Computational redesign of a minibinder against the UPF0098 protein from *Nonomuraea glycinis*

The target was the UPF0098 protein from *Nonomuraea glycinis*, with the sequence: MLAMLASTGCTAFFGRSEASEIARINVSSPDLREGKPLPRQHSCKGREGSPALRWSSQPLSKAKSIAIVVDSHTPSTSAVHWVLYNIPATTTELGPDSAESLPEGSSQAKVTSSKVGYEPPCNDKGTYRFSVYTLSARVDVQEGASLSEILKKIADKTIARGRLTVVDIE
The starting binder, a minibinder of 76 residues, had the sequence: MDFDYKEFAKRIVKVADESKEKGLSFKEMRKAFEKEAKKMKKEAKKNGKDWGDKAFDQAMIFFFHFRDNGTFDFLN

Predicted complex (target, then binder):
């Protein structure tokens, strides 16, 4: 008979051990509700720009910066709507319309639409995720860096993450 | 631009499944997604389609989703 000493090893290997290496943080918003539609005013049908976001703090010795990534997914498309990076590590919130009034020292990427800043979601049906990443370093990129390079640097420096998900647009 | 989202997604899902089976780290998975995107961009160009940066941007979008959620549930 084969030795079955590692019967659960492969199951424990998938995703769970890797997920435990990146800390989880809480993300909330006075403007958004988990699993509910994006308010119309924060979509392409409104004028209020980016919604407010709040997140839990992280140990300062490891945390060097914060990044925000807003994306969307459907079966036939994926897009990035906002990338705000190099937010000070001590920051735990953004007010409404922060894409137009950035935290000191922060920068925005050119997103899928080629807009620099917050591209309001415009597909009435879709999953929109407002993700917050705590990074072990600042993102150091040259002027004109591509979206993929900025995302790569965020991905490679992530030490904590959280998200708030909305579904469809009001 | 004639980006074939459906074929791209299918290829990236296969790379993700292979990466999990090999026990690759997330950094290694990111590099595998990027390599597949580079390959698909070359194939598209041979067929007269210039995807620009689209393949690499999409590879990173897919990678972020996979790392954070463990699946590609949005493709269903």
């Amino acid at each position: 008979m084969l030795a079955m000493l590692a019967s659960t090893g492969c199951t424990a290997f998938f995703g769970r051990s890797e997920a435990s290496e990146i800390a989880r943080i809480n993300v909330s918003s006075p403007d958004l509700r988990e699993g509910k539609p994006l308010p119309r005013q924060h979509s392409c049908k409104g004028r209020e720009g980016s919604p407010a976001l709040r997140w839990s703090s992280q140990p300062l010795s490891k945390a060097k910066s914060i990044a925000i990534v807003v994306d969307s997914h459907t079966p036939s498309t994926s897009a990035v709507h906002w990338v705000l990076y190099n937010i000070p590590a001590t920051t735990t919130e953004l007010g409404p319309d922060s894409a137009e009034s950035l935290p000191e020292g922060s920068s925005q990427a050119k997103v899928t639409s080629s807009k620099v800043g917050y591209e309001p979601p415009c597909n009435d049906k879709g999953t929109y995720r407002f993700s917050v990443y705590t990074l072990s370093a600042r993102v150091d990129v040259q002027e004109g860096a591509s979206l993929s390079e900025i995302l790569k640097k965020i991905a490679d420096k992530t030490i904590a993450r959280g998200r708030l998900t909305v579904v469809d647009i009001e | 631009m004639d980006f074939d989202y459906k074929e791209f997604a299918k290829r990236i899902v296969k790379v993700a499944d292979e990466s999990k089976e090999k026990g690759l780290s997330f950094k290694e998975m990111r590099k595998a997604f990027e390599k597949e995107a580079k390959k698909m961009k070359k194939e598209a160009k041979k067929n007269g389609k210039d995807w620009g940066d689209k393949a690499f941007d999409q590879a990173m979008i897919f990678f972020f989703h996979f790392r954070d959620n463990g699946t590609f549930d949005f493709l269903n």
Every structure and every statement about binding below comes from computed predictions, not from laboratory measurement.

1. The first design combined Y5I + F64K. In the starting binder, Y5 on helix 1 packed against target residues S76, T77 and S78, and its side chain hydrogen-bonded to S78 and to the backbone of T77. F64 on helix 3 sat against Y133, L151, I154 and A155 of the target. Y5I + F64K was predicted to render the binder far less potent at binding the target, and the starting binder remained the working design. The predicted pose was too uncertain for new contacts to be read. A likely reason is that K64 put a charge where the target offers mostly hydrophobic side chains, though the share of each change is unknown.

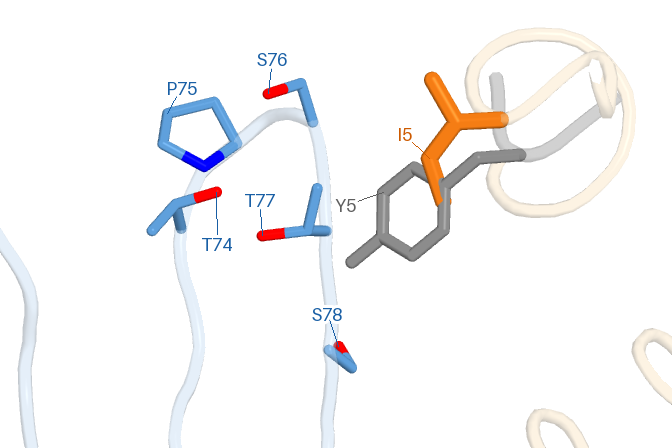
Close-up of Y5I laid onto the earlier design's pose, with the old side chain in gray, the new one in orange and target residues T74, P75, S76, T77 and S78 in blue. Only one of the repeated predictions is pictured each time, with dashes for its possible hydrogen bonds; only those that persist from model to model count as bonds in the text.

2. The next design carried L24A + L75V. L24, in the loop between helices 1 and 2, had no steady contact with the target, and L75, in the C-terminal tail, only grazed the target's P75. When L24A + L75V was introduced into the working design, binding to the target was predicted to be weakened, so neither change was kept. A24 came just within reach of target F14 and G15, V75 had no lasting contact, and the backbone of binder K27 gained a hydrogen bond to E18. These contacts do not explain the loss.

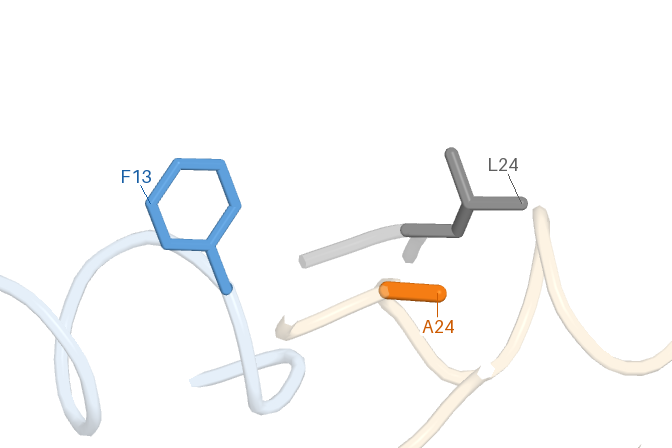
Close-up of L24A, with target residue F13 drawn.

3. Y5F + D53S followed. Y5 still had the packing and hydrogen bonds described above, while D53, on helix 3, lay at the edge of target S146. For Y5F + D53S, the model expected binding to rise, and both changes were carried forward. F5 kept its packing on S76, T77 and S78 but gave up both hydrogen bonds, and S53 had no steady contact. One possible reason is that phenylalanine, lacking the hydroxyl, pays less to leave water, but the effect of D53S was not separated.

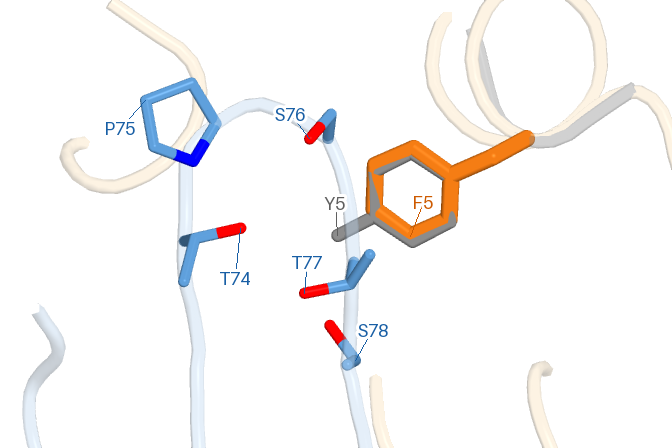
Close-up of Y5F, with target residues T74, P75, S76, T77 and S78 drawn.

4. F5L + E34D was tried on the new working design. F5 packed on S76, T77 and S78, and E34 on helix 2 made slight contact with target K152. F5L + E34D was predicted to render the binder less potent at binding the target, and the working design stood. L5 touched the same three residues and D34 formed a salt bridge with K152, but the pose shifted. Q58 gained a hydrogen bond to S78, H65 gained contacts with D71, and I61 lost its packing on S78. Leucine's lack of an aromatic ring may have counted against it, although E34D could have contributed.

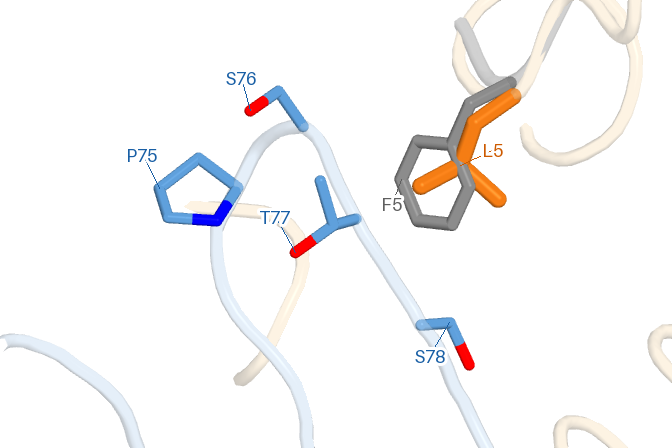
Close-up of F5L, with the old binder laid onto the new pose and target residues P75, S76, T77 and S78 drawn.

5. The changes in this design were L24I + R30H. L24 still lacked a steady target contact. R30, on helix 2, packed on K152 despite the like charge and formed a salt bridge with D156. When L24I + R30H was introduced into the working design, binding to the target was predicted to be weakened, and neither change was retained. H30 still packed on K152 but had only a hydrogen bond to D156. I24 made no steady contact, E34 gained a salt bridge with K152, and I61 lost S78. Histidine, mostly uncharged near neutral pH, is probably a weaker partner for D156 than arginine.

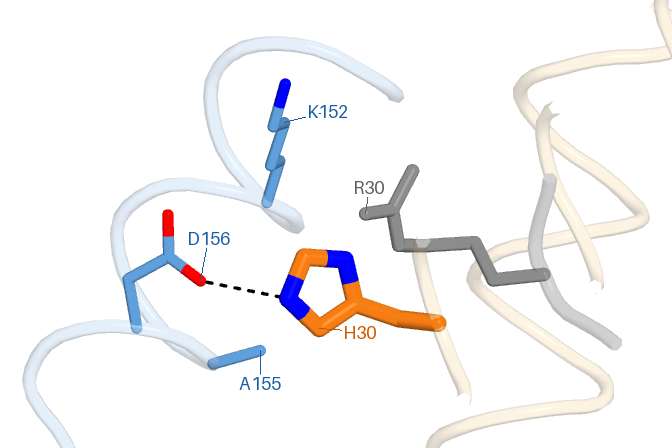
Close-up of R30H, with target residues K152, A155 and D156 drawn.

6. H65Y + R67W altered two neighboring positions on helix 3. H65 packed on target H73 and R129 and hydrogen-bonded to H73. R67 packed on I22 and T158, its side chain hydrogen-bonded to the backbone of A155, and it lay close to the like-charged R161. For H65Y + R67W, the model expected binding to rise, and the pair entered the working design. Y65 kept its packing, while W67 packed on I22, A155, T158 and R161 and formed a backbone hydrogen bond to R161. D68 added salt bridges to R129 and R163 but lost its hydrogen bond to Y133; F63 lost A155, and N69 lost R163. Replacing a positive charge beside R161 with a broad aromatic side chain probably helped, though H65Y may have shared in the gain.

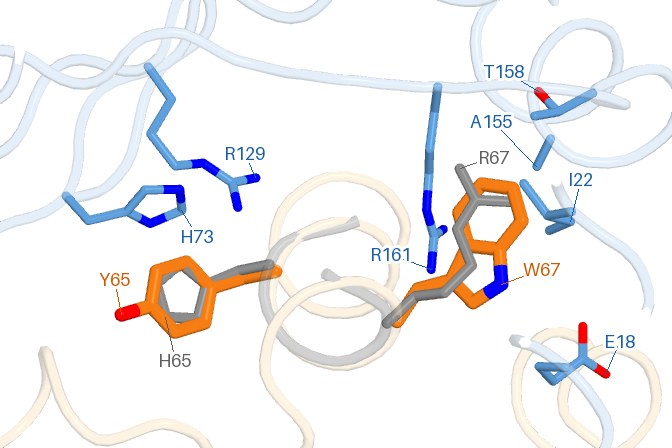
Close-up of R67W and H65Y, with target residues E18, I22, H73, R129, A155, T158 and R161 drawn.

7. E21D + S53D came next. Neither E21, on helix 1, nor S53, on helix 3, had a steady target contact. E21D + S53D was predicted to render the binder far less potent at binding the target, and it was set aside. Both new aspartates also lacked steady contacts. Elsewhere, W67 gained packing on Y133, N69 gained a hydrogen bond to R129, and D68 no longer packed on R163. Nothing in these contacts accounts for so large a loss.

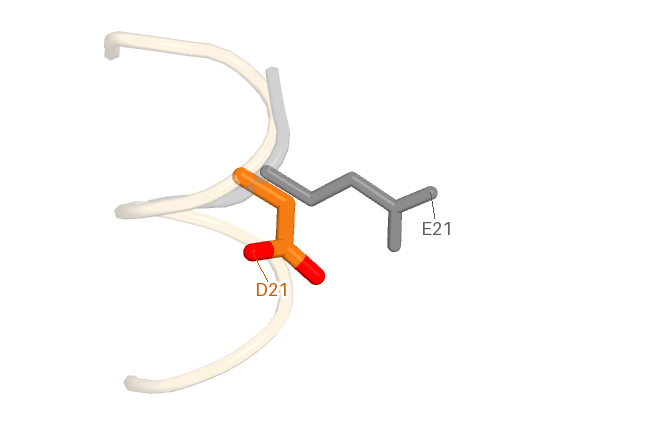
Close-up of E21D, with no target residue close enough to be drawn.

8. S25T + S53D paired a loop change with the same change at position 53. S25 just reached target F14, and S53 had no steady contact. When S25T + S53D was introduced into the working design, binding to the target was predicted to be left essentially unchanged, and the working design was not updated. T25 lay at the edge of E18 and D53 at the edge of S146. F26 lost its packing on E18, and D68 lost its salt bridge with R161. Why those losses carried no predicted penalty is not clear from the contacts.

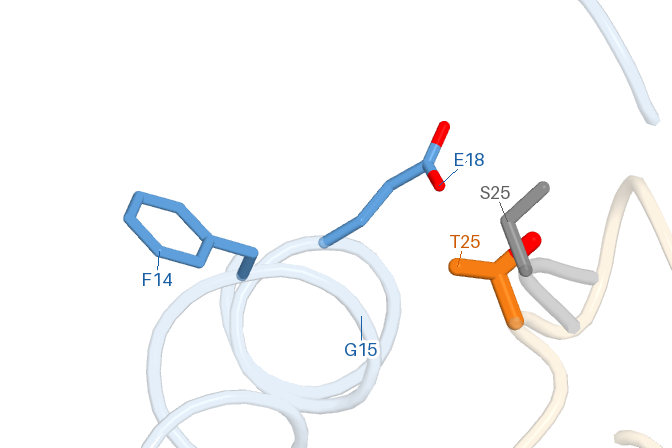
Close-up of S25T, with target residues F14, G15 and E18 drawn.

9. F26K + W67Y changed two aromatic residues. F26, on helix 2, packed on F14 and E18, while W67 packed on I22, A155, T158 and R161 and made its backbone hydrogen bond to R161. For F26K + W67Y, the model expected binding to fall, and the working design was retained. K26 packed on E18 and its side chain hydrogen-bonded to the backbone of A155. Y67 kept only the backbone bond to R161, and Q58 stopped packing on S78. The smaller tyrosine probably covered less of the target than tryptophan, but F26K may also have cost binding.

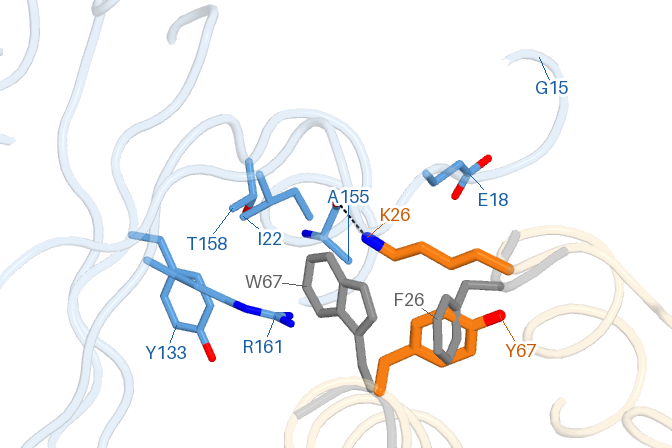
Close-up of W67Y and F26K, with target residues G15, E18, I22, Y133, A155, T158 and R161 drawn.

10. D57E + F62E placed two glutamates on helix 3. D57 packed on L147, and its side chain hydrogen-bonded to the backbone of S148; F62 made slight contact with S78. D57E + F62E was predicted to render the binder far less potent at binding the target, and the working design stayed in place. No reliable pose was available to show the new contacts. Charge in place of the hydrophobic F62 may have been harmful, but the longer side chain at position 57 cannot be excluded.

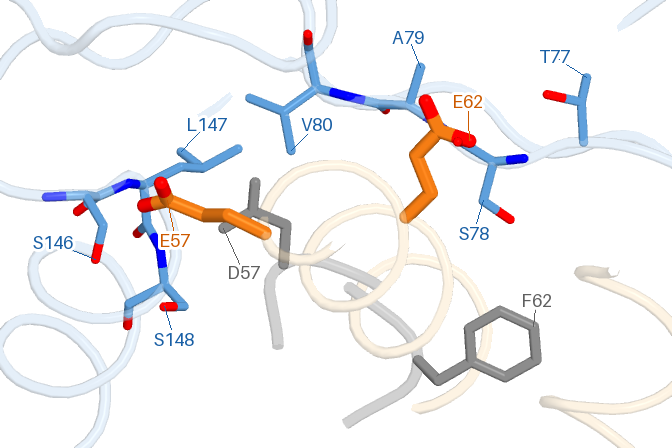
Close-up of D57E and F62E laid onto the earlier design's pose, with target residues T77, S78, A79, V80, S146, L147 and S148 drawn.

11. R30Q + L75W returned to helix 2 and the tail. R30 packed on K152 and held its salt bridge with D156, while L75 grazed P75. When R30Q + L75W was introduced into the working design, binding to the target was predicted to be greatly weakened, and the changes were dropped. Q30 still packed on K152 but lost D156, and W75 touched P75 no more firmly than before. E34 gained a salt bridge with K152, and W67 gained packing on Y133. Uncharged glutamine cannot replace arginine's salt bridge, which may explain part of the loss.

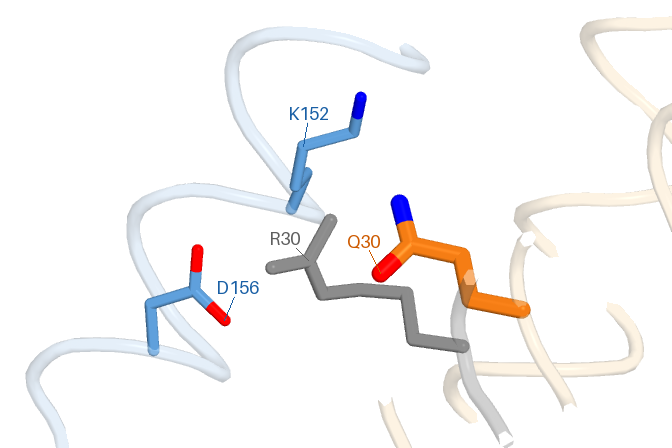
Close-up of R30Q, with target residues K152 and D156 drawn.

12. F5K + D68W altered both ends of the interface. F5 packed on S76, T77 and S78, while D68, on helix 3, formed salt bridges with R129, R161 and R163 and packed on R163. For F5K + D68W, the model expected binding to fall sharply, and neither change was adopted. K5 made only slight contact with S76. W68 packed on Y133, R161, G162 and R163 and hydrogen-bonded to Y133, while Q58 lost its packing on S78. Tryptophan's lack of a negative charge to match the three arginines is a likely factor, alongside the contacts lost at position 5.

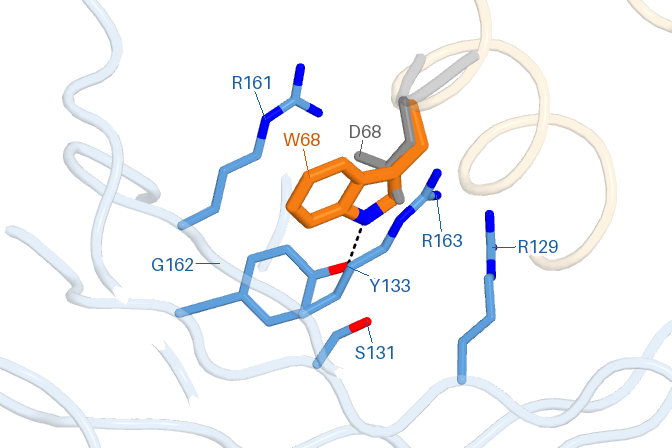
Close-up of D68W, with target residues R129, S131, Y133, R161, G162 and R163 drawn.

13. F5H + R30A tested the same helix 1 position with another helix 2 change. F5 had its usual packing on S76, T77 and S78, and R30 its contacts with K152 and D156. F5H + R30A was predicted to render the binder far less potent at binding the target, leaving the working design unaltered. H5 packed on S76 and T77, and its side chain hydrogen-bonded to the backbone of S76; A30 only brushed K152. The pose shifted, costing D57 its contacts with L147 and S148 and Q58 its packing on S78. Y65 gained D71, D68 a backbone hydrogen bond to R161, and N69 a hydrogen bond to R163. Small, uncharged alanine could not maintain the salt bridge with D156, a probable contributor.

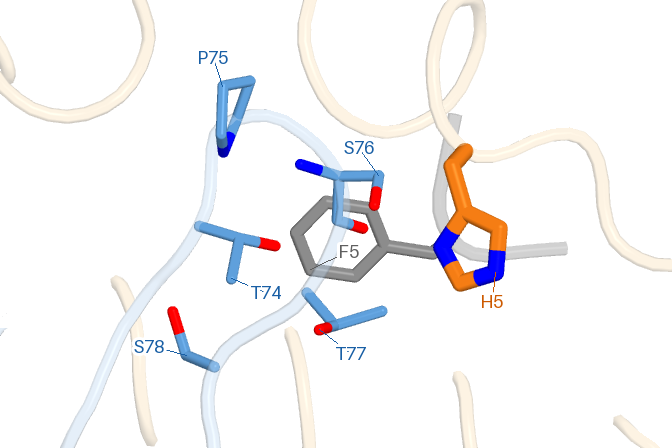
Close-up of F5H, with target residues T74, P75, S76, T77 and S78 drawn.

14. D57L + F74S followed. D57 packed on L147 and hydrogen-bonded through its side chain to the backbone of S148, while F74, in the C-terminal tail, packed on H73. When D57L + F74S was introduced into the working design, binding to the target was predicted to be greatly weakened, and both changes were discarded. L57 kept L147 but lost the hydrogen bond, and S74 had no steady contact. In the shifted pose, F5 gained P75, F26 exchanged E18 for A155, Q58 gained a hydrogen bond to S78, and M60 lost L151 and K152. Leucine's inability to hydrogen-bond through its side chain may have mattered, as may the loss of the ring at position 74.

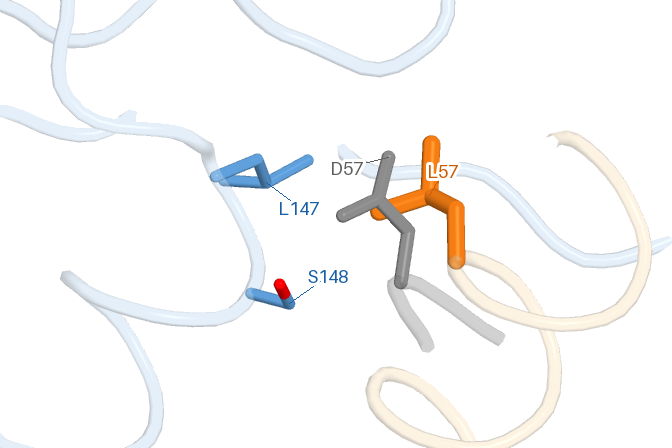
Close-up of D57L, with target residues L147 and S148 drawn.

15. Q58F + I61E changed two helix 3 residues. Q58 packed on S78, and its side chain hydrogen-bonded to that residue's backbone; I61 packed on H73, S78, A79 and V80. For Q58F + I61E, the model expected binding to fall sharply, and the working design was kept. F58 still packed on S78 but lost the hydrogen bond. E61 hydrogen-bonded to S78 and T112 but packed only on V80, while F74 gained T74. A charged glutamate probably suits A79 and V80 less well than isoleucine, though Q58F may also have contributed.

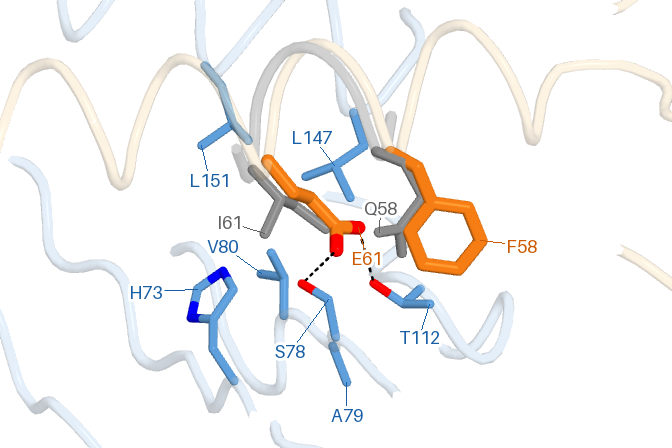
Close-up of I61E and Q58F, with target residues H73, S78, A79, V80, T112, L147 and L151 drawn.

16. F66Y + N76M affected two residues with little target contact: F66, on helix 3, reached the edge of F14, and N76, at the C-terminus, the edge of P75. F66Y + N76M was predicted to render the binder neither more nor less potent at binding the target, and the changes were not carried forward. Y66 had no steady contact, M76 still only grazed P75, and F26 lost its packing on E18. The small part both positions played at the interface is consistent with this result.

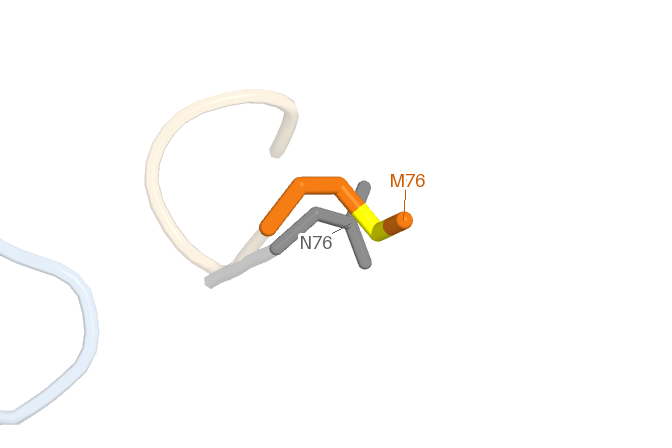
Close-up of N76M, with no target residue close enough to be drawn.

17. L24M + M60D combined a loop change with one on helix 3. L24 lightly touched F14, and M60 packed on S148, L151 and K152. When L24M + M60D was introduced into the working design, binding to the target was predicted to be greatly weakened, and the working design was left as it was. M24 had no steady contact. D60 packed on and hydrogen-bonded to S148 but lost L151 and K152. F26 lost E18, Q58 lost its packing on S78, and R30 moved away from K152. W67 and D68 gained contacts with Y133, and N69 with R129. Short, charged aspartate is probably a poor substitute for methionine beside L151.

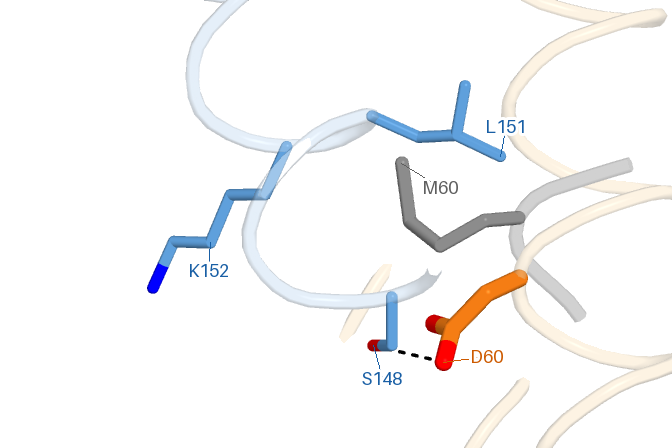
Close-up of M60D, with target residues S148, L151 and K152 drawn.

The best design overall was the one reached with H65Y + R67W, which also carried Y5F + D53S. Its binding was predicted to be far stronger than that of the starting binder, with a confidently modelled interface. Its sequence was: MDFDFKEFAKRIVKVADESKEKGLSFKEMRKAFEKEAKKMKKEAKKNGKDWGSKAFDQAMIFFFYFWDNGTFDFLN

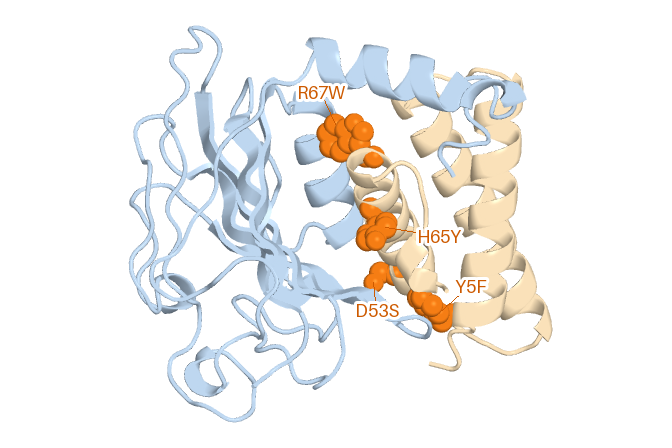
The whole final complex, with the target in pale blue, the binder in pale orange and the side chains that differ from the start shown as orange spheres.

For this target, the predictions favor a mostly hydrophobic binder face with charges placed opposite specific partners. At position 5, beside S76 to S78, phenylalanine was preferred: the tyrosine it replaced and every other residue tried there belonged to weaker designs, even when leucine kept the same contacts. On helix 3, M60, I61 and F64 supply hydrophobic packing, and designs that put a charge at any of them fared far worse. Tryptophan at 67 suits the patch formed by I22, A155, T158 and R161, and an aromatic residue at 65 fits beside H73 and R129.

Charge matters most where it has an opposite. Arginine at 30 pairs with D156, and histidine, glutamine and alanine all accompanied losses. Aspartate at 68 faces three arginines, while aspartate at 57 reaches the backbone of S148; neither glutamate nor leucine served in its place. A new contact is not sufficient in itself, since several weaker designs gained a salt bridge to K152. Because every design changed two residues, these preferences remain provisional, and positions without target contact, such as 21 and 53, should not be assumed harmless to change.